Student: The target is the bacterial antirepressor AbbA: MELSETDERILLENILDVARLDEEVRGLLAHFQTASDEELAELKQQIKAIESLRAQYRANLDYFGKR

The starting minibinder is: LPKSKKRIAKRIGNKLIKIAKEALEKNGGDDDDVEAVAEIEKSAKSVMDNAENFGSISELIDALAEVASLIVSFLASL

Tutor: All the structures and binding effects here come from computational prediction, not from laboratory testing.

Student: The first round mutates the binder's helix 1 with Arg11→Trp. Arg11 lies against target Glu8 and forms a salt bridge with it. What happens?

Tutor: The mutation is predicted to impair binding, and the variant cannot be placed reliably on the target. Tryptophan is bulky and uncharged, so losing the salt bridge is a plausible cause. The starting design remains our reference, the best so far.

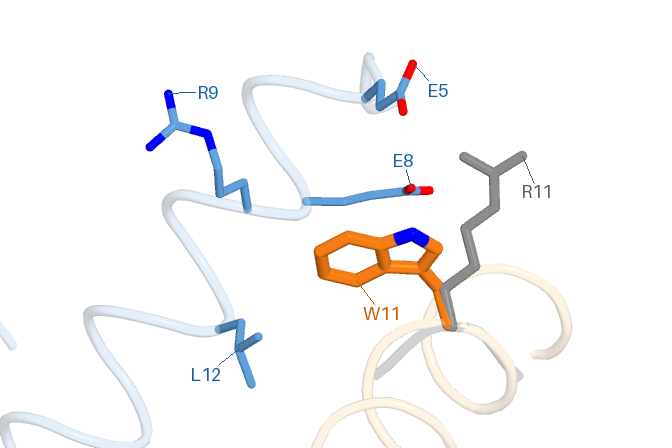
Arg11→Trp near target Glu5, Glu8, Arg9 and Leu12, with the old side chain gray, the new one orange and target residues blue. Here and below, any dashes link polar atoms that lie close in one sampled model; the text goes by what most predictions agree on, which may be fewer bonds.

Student: What about Ile12→Thr? This helix 1 isoleucine rests against target Leu12.

Tutor: Predicted affinity is lower, with no dependable bound structure. Threonine is smaller and more polar, which probably suits a leucine neighbor poorly. Ile12 stays.

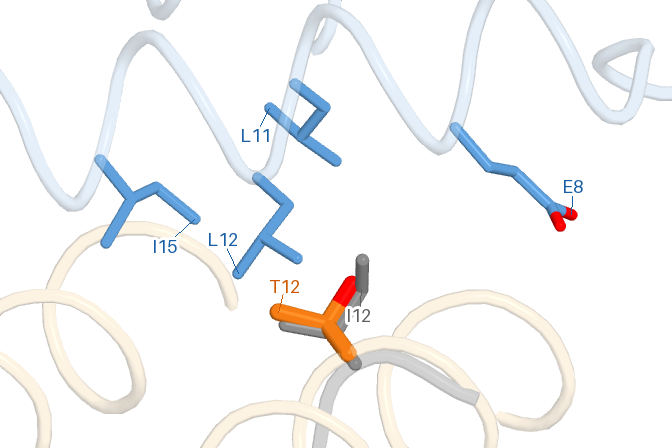
Ile12→Thr beside target Glu8, Leu11, Leu12 and Ile15.

Student: In helix 3, Ser58 grazes target Gly65, while Ile61 nestles among target Leu11, Ile15, Leu61 and Phe64. How does Ser58→Asp + Ile61→Val fare?

Tutor: It gives a predicted loss and an uncertain binding arrangement, so neither is kept. Valine may underfill that hydrophobic patch, or the new charge may be unwelcome; the pair cannot tell us which.

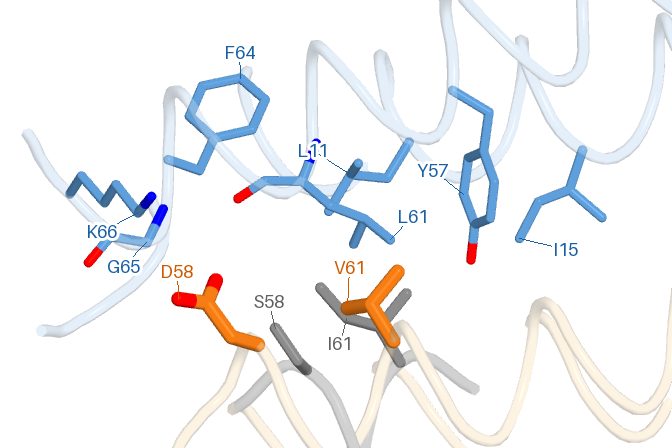
Ser58→Asp + Ile61→Val with target Leu11, Ile15, Leu61, Phe64 and Gly65.

Student: Back in helix 1, Lys15 leans on target Leu12. And Lys15→Val?

Tutor: That is predicted to diminish binding, leaving the complex poorly defined. Lysine's long carbon chain can cover a leucine that short, branched valine may not reach. We retain Lys15.

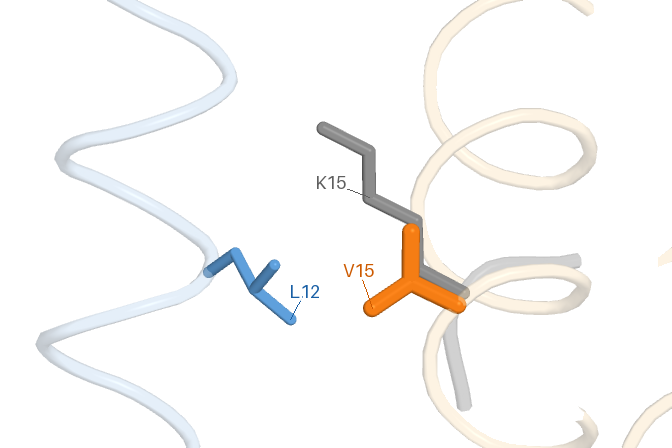
Lys15→Val next to target Leu12.

Student: What does Arg11→Glu do to the residue that pairs with target Glu8?

Tutor: Predicted affinity falls, and no trustworthy placement emerges. An attraction would become a repulsion between two acids. Both replacements remove the positive charge, suggesting that it matters, and Arg11 stays.

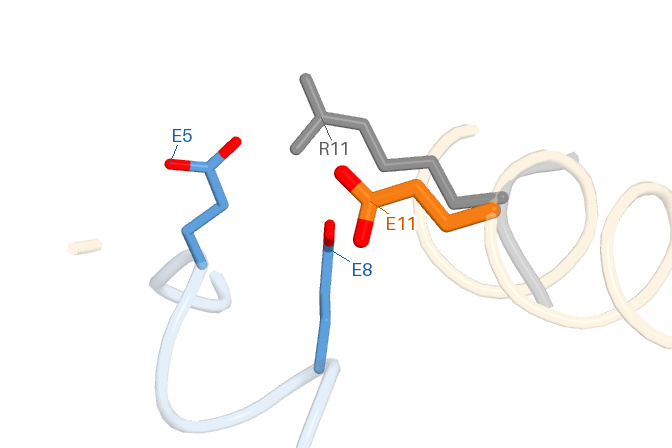
Arg11→Glu, laid onto the earlier design's pose, near target Glu5 and Glu8.

Student: How about Ile12→Phe, again at the contact with target Leu12?

Tutor: A predicted loss, with the binder's position unresolved. The ring is hydrophobic but may be too large. Taken with threonine, this suggests the site needs both nonpolar character and the right shape, so we keep isoleucine.

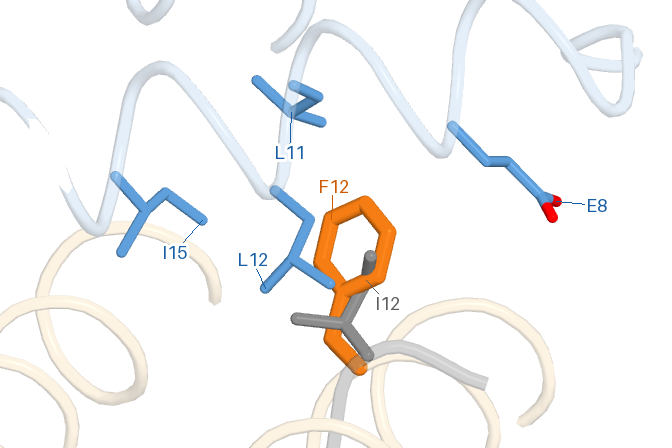
Ile12→Phe among target Glu8, Leu11, Leu12 and Ile15.

Student: Ser73, in helix 3, only brushes target Glu23. What comes of Ser73→Arg?

Tutor: It is predicted to boost binding and becomes the reference. Yet the notable new feature is a like charge nearby, target Arg26, so the contacts do not explain the gain. Attraction toward target Glu23 is one possibility.

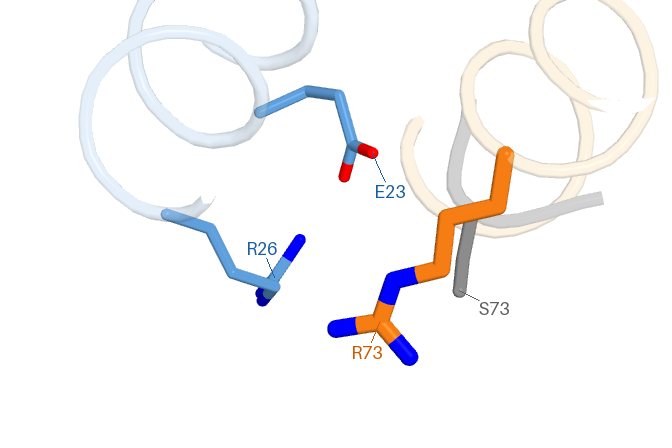
Ser73→Arg near target Glu23 and Arg26.

Student: Now Arg7→Gln + Ser69→Lys. In this reference, helix 1's Arg7 just skims target Glu2, and helix 3's Ser69 hardly meets target Ala19.

Tutor: Together they are predicted to improve binding, and both are carried forward. Gln7 lies along target Glu2 and Leu3, hydrogen bonding to the latter's backbone. Lys69 reaches target Ala19 and Asp22, forming a salt bridge with the aspartate. Elsewhere, binder Arg11, Leu64 and Arg73 gain contact with target Leu3, Ile15 and Glu23 respectively, while binder Ile8 leaves target Leu3. Either mutation, or both, could be responsible.

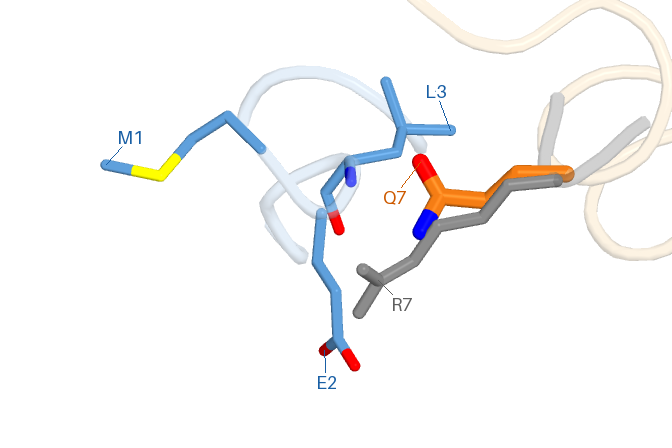
Arg7→Gln beside target Met1, Glu2 and Leu3.

Student: Arg73 now rests on target Glu23 in a salt bridge, still close to target Arg26. What follows from Arg73→Asp?

Tutor: Predicted affinity is lower, so Arg73 remains. Aspartate forms a salt bridge with target Arg26 but sits near the like charge of target Glu23, and binder Lys69 loses its packing against target Asp22. A long, basic side chain seems the better match for this largely acidic stretch.

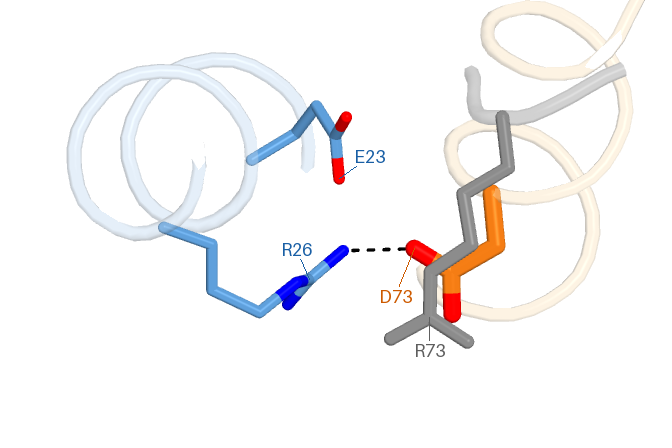
Arg73→Asp with target Glu23 and Arg26.

Student: Consider Pro2→Gly + Gln7→Val in helix 1. Pro2 faintly touches target Arg67, and Gln7 has its contacts with target Glu2 and Leu3, including the backbone hydrogen bond.

Tutor: Predicted binding is essentially unchanged, and the reference stands. Gly2 grazes target Glu2, while Val7 settles against target Met1. The hydrogen bond may be dispensable, or the new contacts may compensate for it.

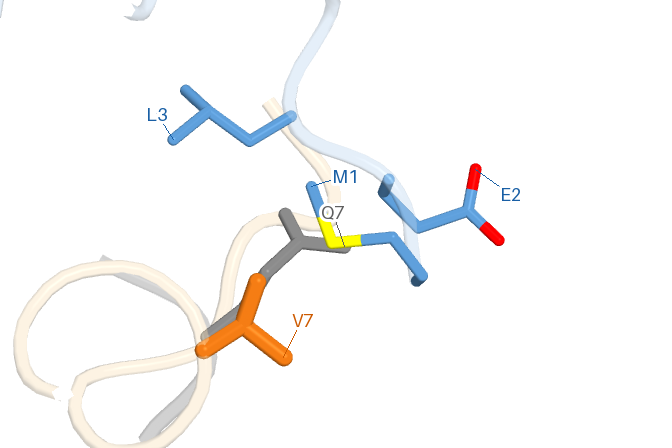
Gln7→Val near target Met1, Glu2 and Leu3.

Student: Helix 1's Ile8 now sits against target Phe64, and helix 3's Leu64 against target Ile15. What about Ile8→Gln + Leu64→Phe?

Tutor: The pair is predicted to impair binding and is dropped. Gln8 shifts to target Leu3, from which binder Gln7 detaches, also losing target Glu2. The binder's new Phe64 makes only marginal contact with target Ile15. Binder Ile61 gains target Phe64 and binder Ala68 gains target Ile15, but that apparently does not make up for the disruption. Neither mutation can be singled out.

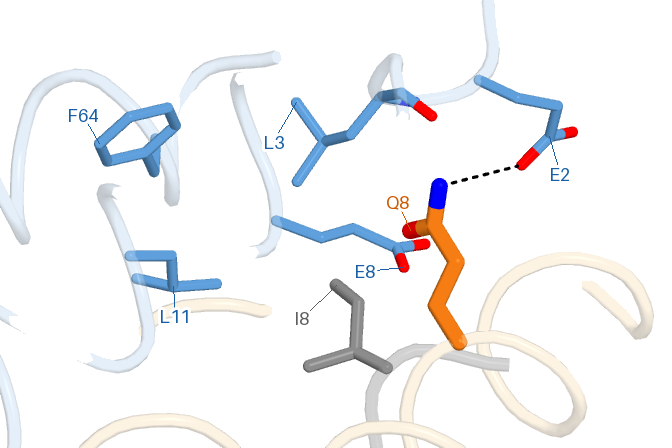
Ile8→Gln with target Glu2, Leu3, Glu8, Leu11 and Phe64.

Student: And Leu1→Asp + Ala68→Asn? Leu1, in the terminal loop, brushes target Met1 and Arg67. Ala68, in helix 3, lightly touches target Ile15, Leu16 and Ala19.

Tutor: That brings a large predicted loss, with no credible bound arrangement, so both are discarded. Asparagine may crowd a tight, nonpolar spot, though the aspartate could also contribute.

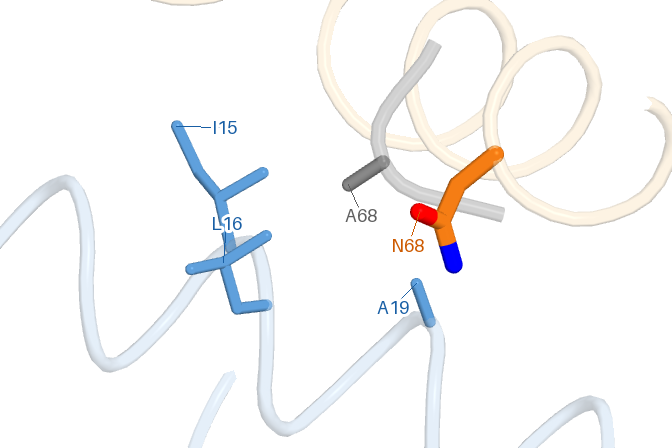
Ala68→Asn facing target Ile15, Leu16 and Ala19.

Student: Ile57, in helix 3, lies over target Gly65. How does Ile57→Val do?

Tutor: Predicted affinity is about the same. Valine keeps that contact, so isoleucine's extra carbon appears to add little. The reference retains Ile57.

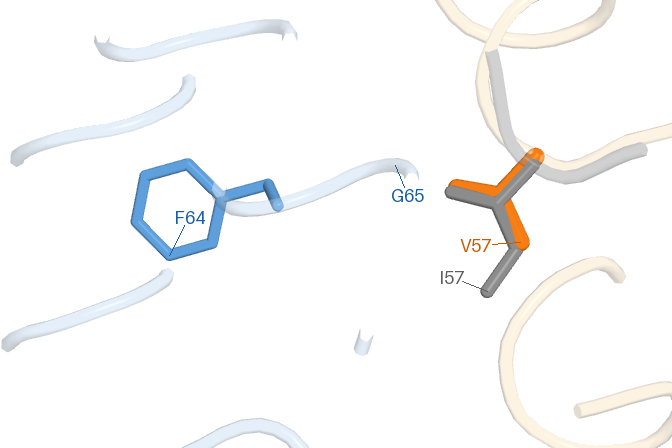
Ile57→Val beside target Phe64 and Gly65.

Student: Take Leu16→Ala + Asp62→Tyr. Helix 1's Leu16 meets target Leu12 and Leu16, and helix 3's Asp62 forms a salt bridge with target Arg58.

Tutor: This is predicted to diminish binding sharply, and the binder has no well-defined placement. Alanine gives up hydrophobic bulk and tyrosine gives up the negative charge. Either could account for the result, and neither is kept.

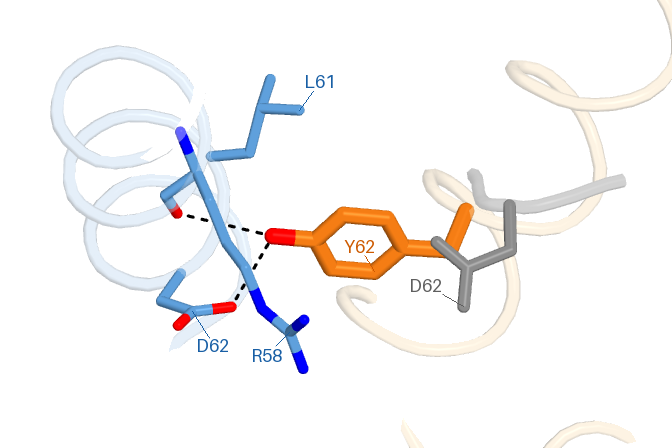
Asp62→Tyr near target Arg58, Leu61 and Asp62.

Student: What about Ile8→Asn by itself, at the contact with target Phe64?

Tutor: Predicted affinity is far lower, so Ile8 stays. Like glutamine earlier, asparagine moves to target Leu3, and binder Gln7 loses its hydrogen bond and its contacts with target Glu2 and Leu3. With the position isolated, we can infer that a polar amide is a poor substitute for isoleucine against that aromatic ring.

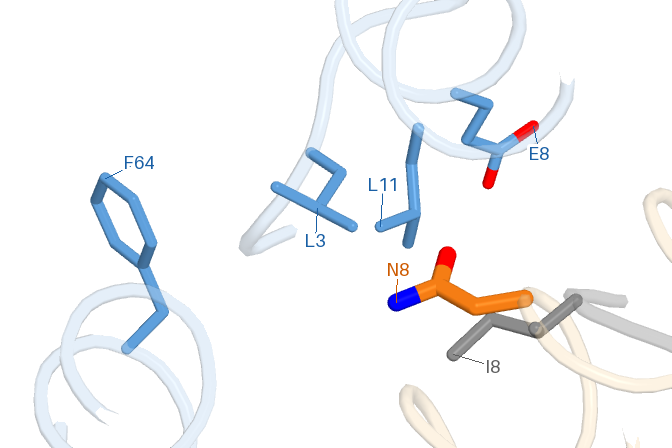
Ile8→Asn among target Leu3, Glu8, Leu11 and Phe64.

Student: Ala65, in helix 3, makes only glancing contact with target Ile15 and Ala19. What does Ala65→Ile do?

Tutor: It produces a large predicted gain and becomes the reference. Isoleucine fits against target Ile15 and Val18, probably filling hydrophobic space that alanine leaves open. The interface also adjusts: binder Ile8 gains target Leu11, Ser58 makes a backbone hydrogen bond with target Arg58, and Lys69 reaches target Glu23. Meanwhile, binder Ile12 loses contact with target Glu8, and Ile61 with target Leu11 and Ile15.

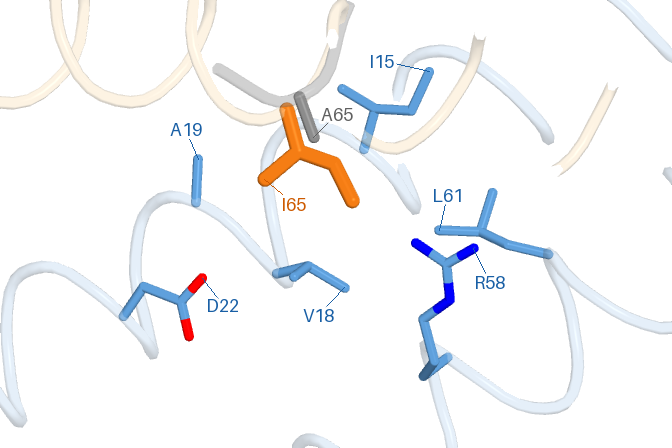
Ala65→Ile with target Ile15, Val18, Ala19, Asp22, Arg58 and Leu61.

Student: Which design is best overall?

Tutor: The one carrying Arg7→Gln + Ala65→Ile + Ser69→Lys + Ser73→Arg. Its predicted affinity is far higher than the starting design's, and its interface is modelled with confidence. Its sequence is: LPKSKKQIAKRIGNKLIKIAKEALEKNGGDDDDVEAVAEIEKSAKSVMDNAENFGSISELIDALIEVAKLIVRFLASL

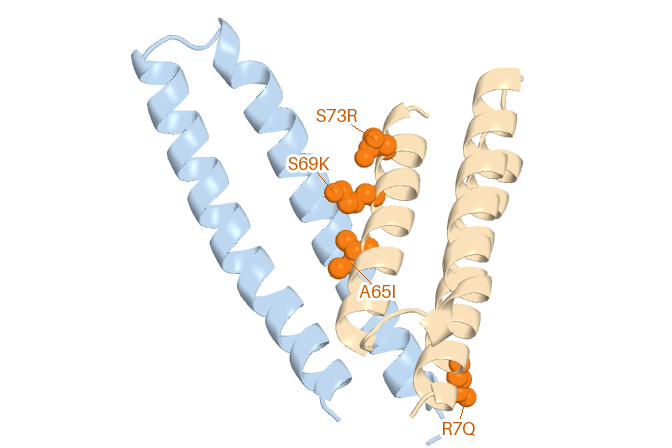
The whole final complex, with the target pale blue, the binder pale orange and the side chains that differ from the start as orange spheres.

Student: So what does this target want from a binder?

Tutor: The predictions favor aliphatic side chains from helices 1 and 3 covering target Leu11, Leu12, Ile15, Val18 and Phe64. Isoleucine at binder positions 8, 12 and 65 has the clearest support. Binder Leu16, Ile61 and Leu64 also meet the target's hydrophobic surface, though they change only in paired mutations.

Around that core, the predictions favor long, basic binder residues: Arg11 and Lys15 by target Glu8, Arg73 by target Glu23, and possibly Lys69 near target Asp22. Binder Asp62 supplies the opposite charge for target Arg58. Binder position 57 accepts isoleucine or valine, and position 7 seems fairly tolerant.

The predictions argue against polar amides at binder position 8, threonine or a large ring at 12, valine at 15, and tryptophan or an acid at 11. They also disfavor aspartate at 73 and, less certainly, a larger polar residue at 68.